Mutating a minibinder against an EthD domain-containing protein

The starting design was a helical minibinder of 83 residues, set against an EthD domain-containing protein from leotiomyceta. All structures and binding outcomes here were computed predictions, and none was measured in an experiment.

Target sequence, possibly a single domain of the protein: MTATYTNLYPREAEFNGNYYVNTHMALAAELLGPSVLVSWELYRLPDDAPFSYEIAVTWASAEARQRALESDAGQTLARDVVNFSRMPPIVMLRRPLACGGP

Starting binder sequence: SSVSEAEAKEIAYDIIYPFAFELIREERGDELSDDEIADLVEEIIEEVLEELLPYIRAYGADEDSLEGKLFLQGYAQKIYDER

Co-folded model of the target and the binder:
Amino acid sequence: MTATYTNLYPREAEFNGNYYVNTHMALAAELLGPSVLVSWELYRLPDDAPFSYEIAVTWASAEARQRALESDAGQTLARDVVNFSRMPPIVMLRRPLACGGP
Amino acid sequence: SSVSEAEAKEIAYDIIYPFAFELIREERGDELSDDEIADLVEEIIEEVLEELLPYIRAYGADEDSLEGKLFLQGYAQKIYDER
Repeated sequence: MTATYTNLYPREAEFNGNYYVNTHMALAAELLGPSVLVSWELYRLPDDAPFSYEIAVTWASAEARQRALESDAGQTLARDVVNFSRMPPIVMLRRPLACGGP
Repeated sequence: SSVSEAEAKEIAYDIIYPFAFELIREERGDELSDDEIADLVEEIIEEVLEELLPYIRAYGADEDSLEGKLFLQGYAQKIYDER
């Protein structure tokens, strides 16, 4: 079962969206592949929020994420965060409770 | 709650020193002695602390947090690469 993690970057982090989209996530796709990193979505948050950006990252599973983070590839990607953010993100697993629609 | 400055230095040292030492030894071990590498690692840690001490103190960098550990190591690598 896939697992989606919310990554929140504080306003003080000075998040560099261009680097993230064009460099960091391109590297992630190359190093991990779609069988591990399923998808991601970048959101800009309101100017008055304590966090400036959210990235929802969907992994093949929580276990696949843990293995990736412990691998050389995952460590390379985690260490690359300093190139687009002055602070680490706050990371939380989403636990789905409900969904709906008209 | 924040940690003391001494605790923050200890956290940074424990996380960065083995990583940075091995990184430099693998790259330049045929040109630098272990003592020279140790001196460079100490300088890098001092620079990390100068930039991130308030953040490490405020959040008490959880040594068991993999993301936090890797972020500090990435910062140290960036400082080394810029030298």

The binder sat mainly on its fourth helix. Leu66 lay against target Leu69 and Glu70, Glu67 formed a salt bridge with target Arg65, and Leu70 rested on target Gln75, Ala78 and Arg79. Phe71 reached from target Val81 and Val82 to the target loop at Arg86, Met87 and Pro88. Gln73 hydrogen-bonded to target Arg79, while Tyr75 and Lys78 leaned on target Val82. From the first helix, Phe19 met target Arg79, and from the third, Tyr55 met target Met87.

Each round mutated the parent sequence, meaning the best binder up to that point, and was judged against it.

Round 1 made Leu66→Ala/Leu70→Ile, which was expected to reduce affinity. Both leucines had rested on helical parts of the target, and the variant could not be placed reliably. Alanine removes most of a hydrophobic side chain and isoleucine branches closer to the backbone, so either could have loosened the fit of the fourth helix. The pair was dropped.

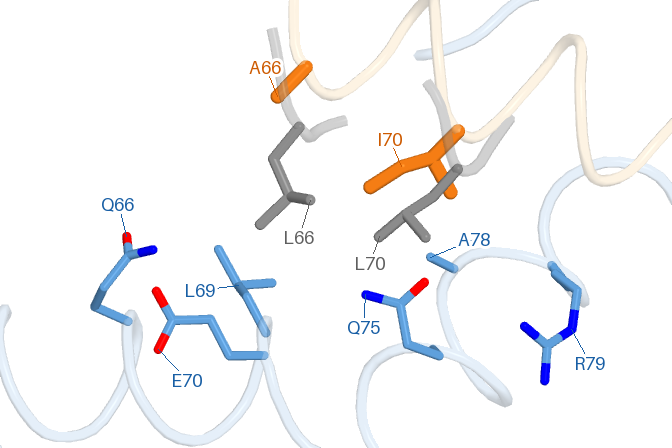
Leu66→Ala/Leu70→Ile near target Leu69, Glu70, Gln75, Ala78 and Arg79, with old side chains gray, new ones orange and target residues blue. Each close-up shows one of several predicted models, with close polar atoms joined by dashes; the text counts only contacts that most of the models share.

In round 2, Glu51→Asp/Glu67→His/Gly74→Leu gave what was expected to be a far weaker binder, and it was discarded. No dependable complex emerged. Histidine lacks the negative charge that had paired Glu67 with target Arg65, and leucine may have been crowded where Gly74 had passed close to target Arg79 and Val82. Glu51, on the second helix, had only grazed target Arg86.

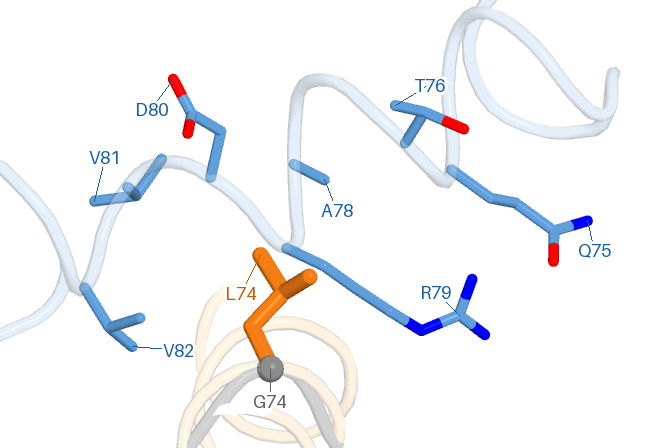
Gly74→Leu, overlaid on the earlier pose, with target Ala78, Arg79 and Val82.

Round 3 tried Glu67→Leu/Gln73→Lys/Gln77→Arg, and predicted affinity fell. The new binding mode was uncertain, but leucine could not have kept the salt bridge to target Arg65. The other mutations put positive charges at positions that had been near target Arg79, where repulsion seemed likely. The parent sequence stood.

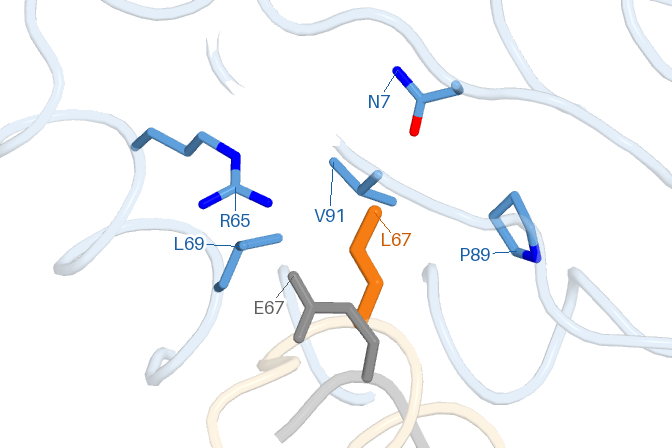
Glu67→Leu with target Arg65, Leu69, Pro89 and Val91.

Phe71→Tyr/Gln73→Asp/Gly74→Tyr, in round 4, was expected to weaken binding and was not kept. With no trustworthy pose, the cause stayed open. Aspartate had a suitable charge for target Arg79 but less reach than the glutamine that had bonded to it. Tyrosine added only a hydroxyl at binder position 71, but a whole ring at 74, where room may have been limited.

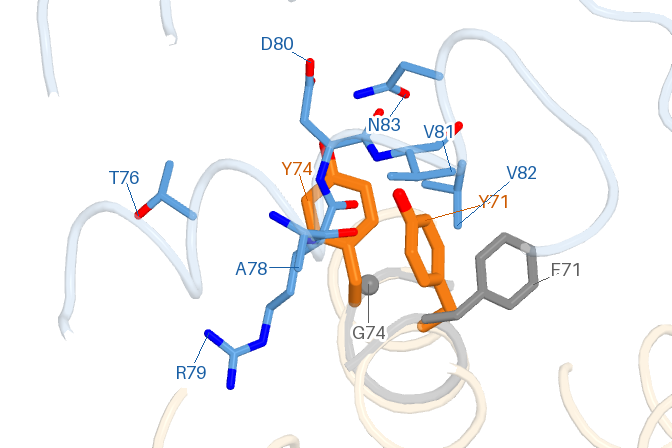
Phe71→Tyr/Gly74→Tyr, overlaid on the earlier pose, with target Ala78, Arg79, Val81 and Val82.

Round 5 introduced Glu51→Arg/Glu67→Asp/Phe71→Leu, also expected to be a weaker binder. It found no convincing placement and was set aside. Aspartate may have been too short to reach target Arg65, and leucine may have covered less of target Val81, Val82 and the adjoining loop than the ring had. Arg51 also brought a like charge toward target Arg86.

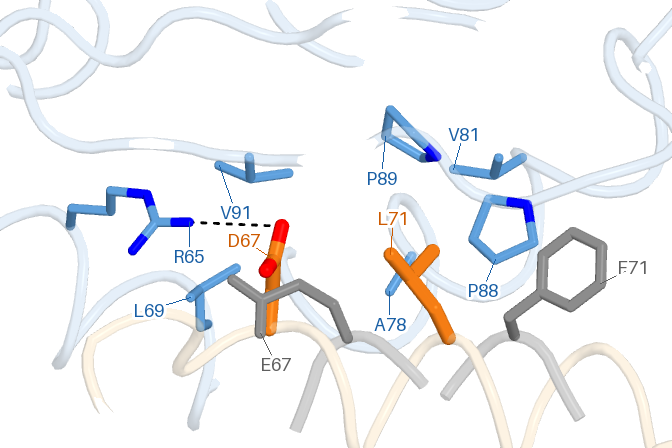
Glu67→Asp/Phe71→Leu with target Arg65, Val81, Pro88 and Val91.

Round 6 combined Phe19→Trp/Phe71→Val/Tyr75→Ile and lowered the expected affinity. The complex was again poorly defined. Valine probably could not span the target helix and loop as Phe71 had, while the other mutations enlarged the ring beside target Arg79 and removed one from target Val82. The starting design remained the parent sequence.

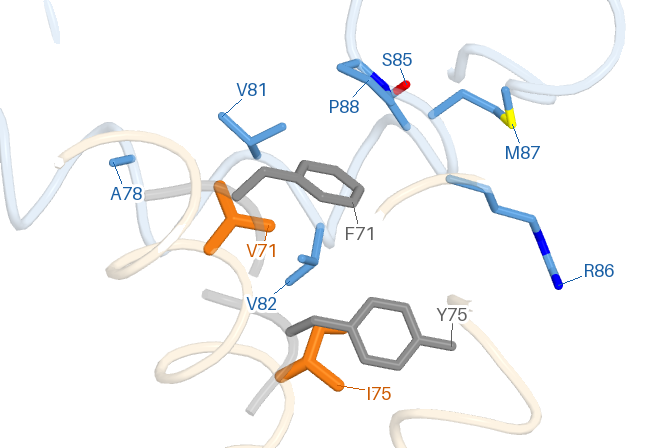
Phe71→Val/Tyr75→Ile with target Val81, Val82, Met87 and Pro88.

Round 7 made Tyr55→Lys/Tyr75→Met, which was expected to enhance affinity. Lys55 still lay against target Met87 and Met75 against target Val82. The gains appeared elsewhere on the third helix, where Ile56 reached target Pro88 and Tyr59 reached target Pro10 and Met87. Trading rigid rings for flexible chains may have let that helix settle closer, although neither mutation was tested alone. This variant became the parent sequence.

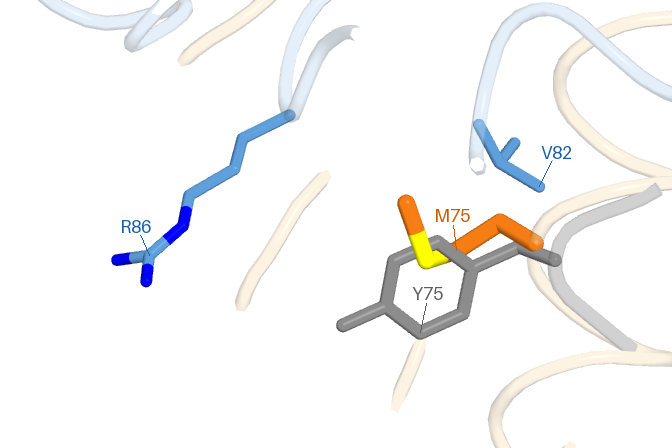
Tyr75→Met with target Val82 and Arg86.

With Phe19→Leu/Gly60→Ala/Leu66→Met in round 8, predicted affinity dropped sharply. Phe19 had lain against target Arg79 and Leu66 against target Leu69, while Gly60 had brushed target Ile90. Aromatic rings pair well with arginine, so losing Phe19 may have mattered, but the pose was too uncertain to tell. None of the mutations was retained.

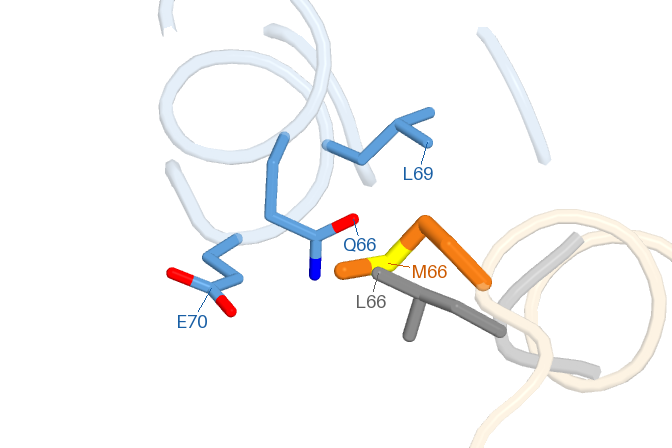
Leu66→Met, overlaid on the earlier pose, with target Gln66, Leu69 and Glu70.

Round 9 tested Leu52→Phe/Tyr59→Ile/Phe71→Tyr, expected to be a weaker binder and not carried forward. Tyr71 added hydrogen bonds to the target backbone at Ser85, Arg86 and Met87. However, Ile59 gave up the tyrosine's contacts with target Pro10, Met87 and Ile90 and its hydrogen bond to the backbone of target Pro88. Phe52 left target Met87, Ile56 left target Pro88, and Lys78 lost a bond to the backbone of target Val82. These losses apparently outweighed the new bonds.

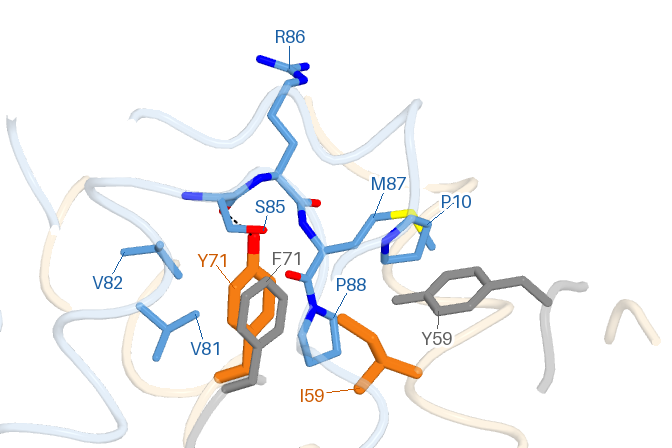
Tyr59→Ile/Phe71→Tyr with target Pro10, Ser85, Arg86, Met87 and Pro88.

Ile56→Thr/Tyr59→Leu/Ala61→Phe followed in round 10 and was expected to reduce affinity. Thr56 touched target Met87 and Pro88, and Phe61 also met that proline. Leu59 held target Pro10 and Met87 but lost target Ile90 and the backbone hydrogen bond, and Gln73 lay less closely on target Arg79. Hydrophobic contact alone seemed a poor substitute for the reach and hydroxyl of Tyr59. The parent sequence was unchanged.

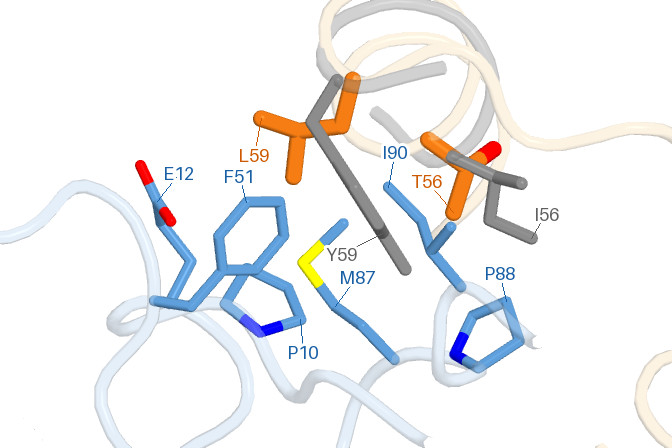
Ile56→Thr/Tyr59→Leu with target Pro10, Met87, Pro88 and Ile90.

In round 11, Arg57→Val/Gly60→Ile/Leu66→Ile gave what was expected to be a stronger binder. Ile60 set a side chain on target Pro88 where glycine had offered none. Val57, like the arginine, made no lasting contact, and Ile66 eased away from target Leu69. Glu67 gained target Val91 and Phe71 gained target Ser85, while Lys55, Ile56 and Tyr59 lost target Met87, Pro88 and Pro10, respectively. Hydrophobic cover of the proline was a plausible but unisolated cause. The whole set was carried forward.

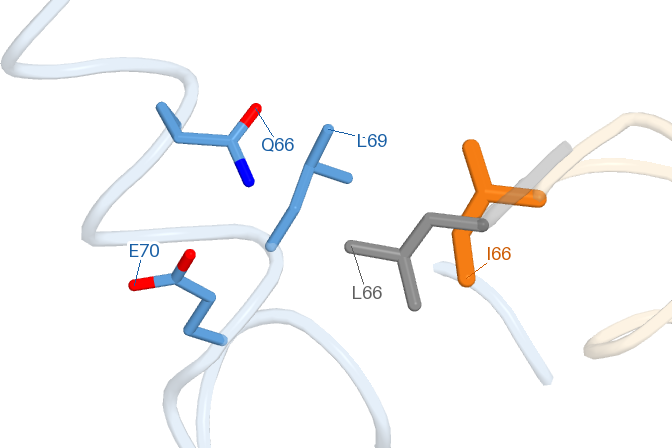
Leu66→Ile with target Gln66, Leu69 and Glu70.

Round 12 tried Lys9→Tyr/Phe71→Tyr/Gln73→Glu, and predicted affinity rose. Glu73 turned the hydrogen bond with target Arg79 into a salt bridge with close side-chain contact, adding charge while keeping glutamine's length. Tyr71 preserved the ring's contacts and bonded to the target backbone at Ser85, Arg86 and Met87. Binder position 9, on the first helix, stayed out of the interface. Either polar gain could have helped, and the variant became the parent sequence.

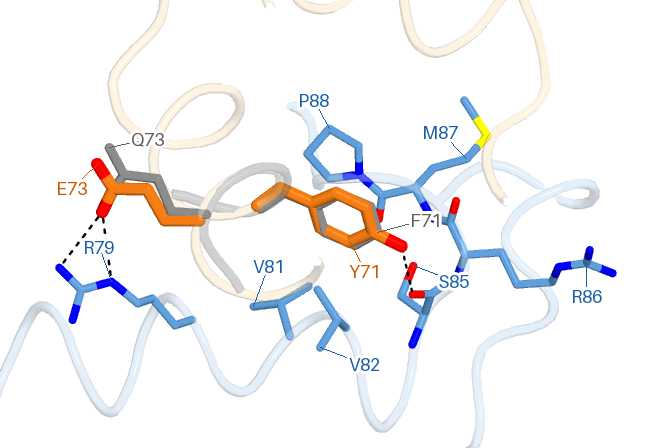
Phe71→Tyr/Gln73→Glu with target Arg79, Ser85, Arg86 and Met87.

Round 13 made Glu43→Asp/Glu63→Asn/Tyr71→Phe, which was expected to leave affinity about the same. Binder positions 43 and 63 had no persistent target contact before or after. Phe71 lost the hydrogen bonds to the target loop but covered the same surface, suggesting that the ring mattered more than its hydroxyl. The parent sequence was retained.

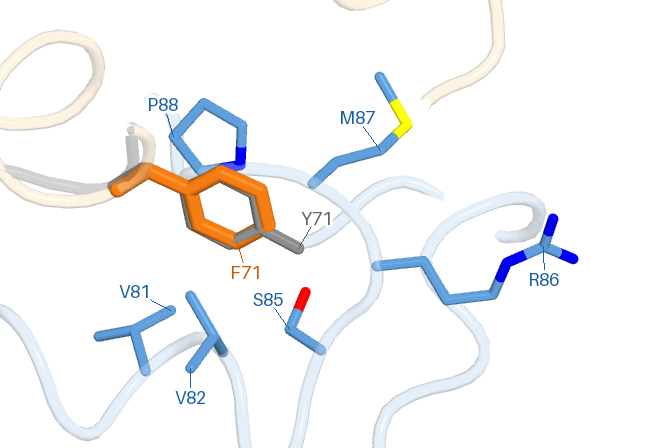
Tyr71→Phe with target Val81, Val82 and Ser85 through Pro88.

Leu52→Tyr/Ile56→Gln/Ile66→Met, in round 14, was expected to weaken binding and was dropped. Tyr52 bonded to the backbone of target Arg86 and touched target Met87, Met66 regained target Leu69, and Glu51 and Ile60 added contacts with the target loop. Against this, polar Gln56 only skimmed target Met87, where isoleucine had sat firmly. That loss may have been costly, but the contacts did not clearly explain the result.

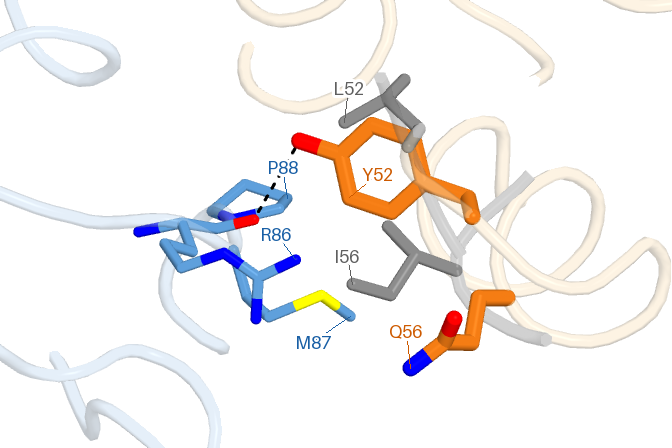
Leu52→Tyr/Ile56→Gln with target Arg86, Met87 and Pro88.

Round 15 introduced Ile56→Val/Ile60→Leu/Tyr71→Arg and was expected to reduce affinity greatly. No reliable bound structure was obtained. Arginine put a positive charge where a ring had covered largely nonpolar surface beside target Arg86, probably a poor match. The other mutations reshaped side chains that had held target Met87 and Pro88. The variant was discarded.

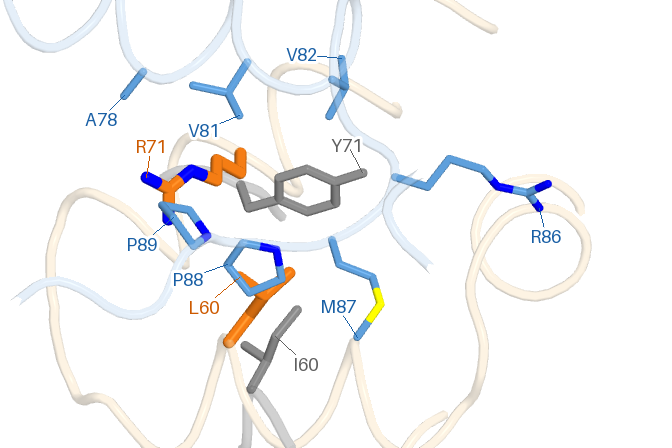
Ile60→Leu/Tyr71→Arg with target Val81, Val82, Arg86, Met87 and Pro88.

Round 16 combined Leu53→Gly/Glu63→Asn/Tyr71→Phe, expected to be a stronger binder and adopted as the parent sequence. Phe71 again shed the hydroxyl's bonds, Asn63 brushed target Ile90, and Ile56 gained target Arg86. Since Asn63 and Phe71 had brought no gain alongside Asp43 in round 13, the comparison pointed tentatively to Gly53. This binder loop position had no stable target contact either way, but glycine's flexibility may have helped the third helix seat.

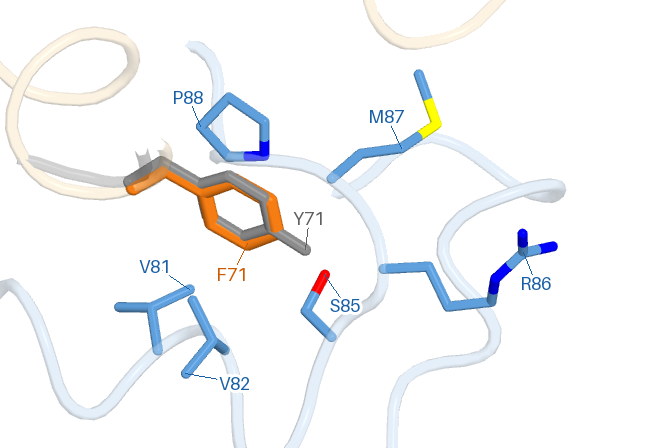
Tyr71→Phe beside target Val81, Val82, Ser85, Arg86, Met87 and Pro88.

In round 17, Phe19→Gln/Ile56→Leu/Glu73→Leu brought a large fall in predicted affinity. Gln19 hydrogen-bonded to target Arg79 in place of the ring contact, but Leu73 lost the salt bridge and disengaged. Leu70 also came away from target Gln75 and Arg79, and Leu56 kept target Met87 but not Arg86. The cluster around target Arg79 appeared to have come apart, and the parent sequence stood.

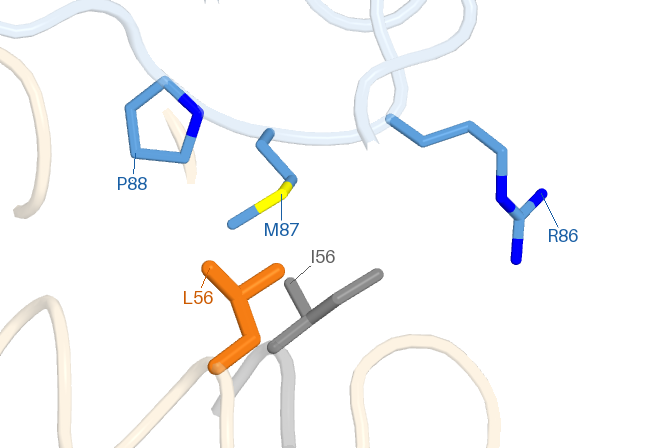
Ile56→Leu with target Arg86, Met87 and Pro88.

Round 18 tested Lys55→Ala/Glu67→Gln/Lys78→Ile, expected to be a much weaker binder and not kept. Gln67 still lay on target Pro89 and Val91 but no longer formed the salt bridge with target Arg65. Ala55 lost a faint contact with target Glu12, while Ile78 sat more firmly on target Val82. The missing salt bridge seemed the likeliest cause, though removing the lysines may have contributed.

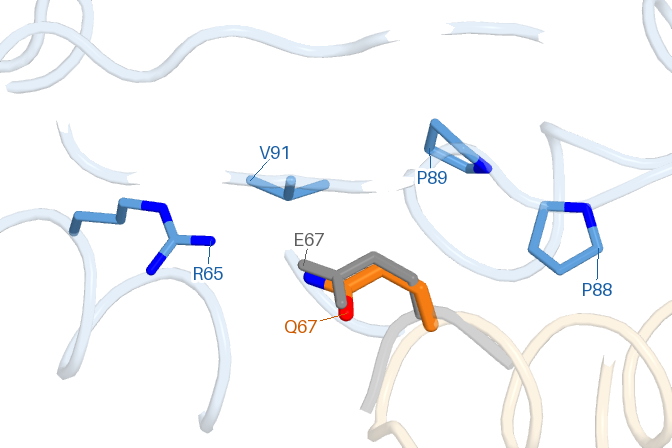
Glu67→Gln with target Arg65, Pro88, Pro89 and Val91.

The best design came from round 16. It had a confidently modelled interface and was expected to be a far stronger binder than the start. It carried Lys9→Tyr/Leu53→Gly/Tyr55→Lys/Arg57→Val/Gly60→Ile/Glu63→Asn/Leu66→Ile/Gln73→Glu/Tyr75→Met.

Final binder sequence: SSVSEAEAYEIAYDIIYPFAFELIREERGDELSDDEIADLVEEIIEEVLEELGPKIVAYIADNDSIEGKLFLEGMAQKIYDER

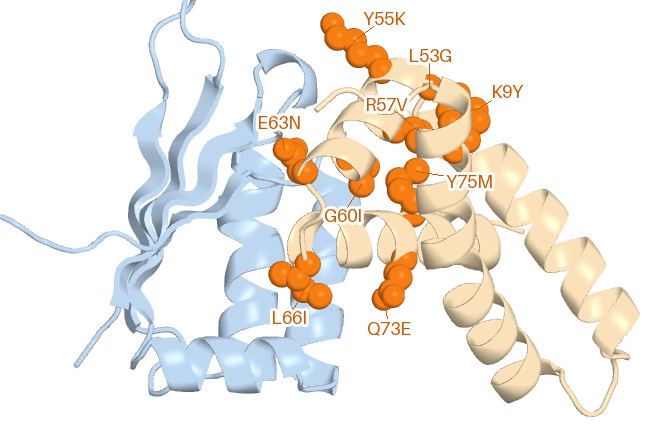
The final complex, with the target pale blue, the binder pale orange and side chains that differ from the start as orange spheres.

Because mutations always came in groups, the preferences at single positions remained inferences. The predictions favored a hydrophobic center on the binder's fourth helix: Leu70 against target Gln75, Ala78 and Arg79, phenylalanine or tyrosine at 71 spanning target Val81, Val82 and the Ser85 to Pro88 loop, and Met75 on target Val82. Beside it they favored glutamates at binder positions 67 and 73, paired with target Arg65 and Arg79, with Phe19 also against the latter. On the third helix, they favored Ile56 and Ile60 on the target loop and Tyr59 reaching target Pro10 and Ile90 while bonding to the backbone of target Pro88, perhaps aided by a flexible Gly53.

The predictions disfavored variants that neutralized or shortened Glu67, put lysine, leucine or aspartate at binder position 73, removed the aromatic ring at 71, added bulk at Gly74, or replaced Phe19, Ile56 or Tyr59. Extra hydrogen bonds elsewhere did not rescue variants that had lost these nonpolar contacts and charge pairs.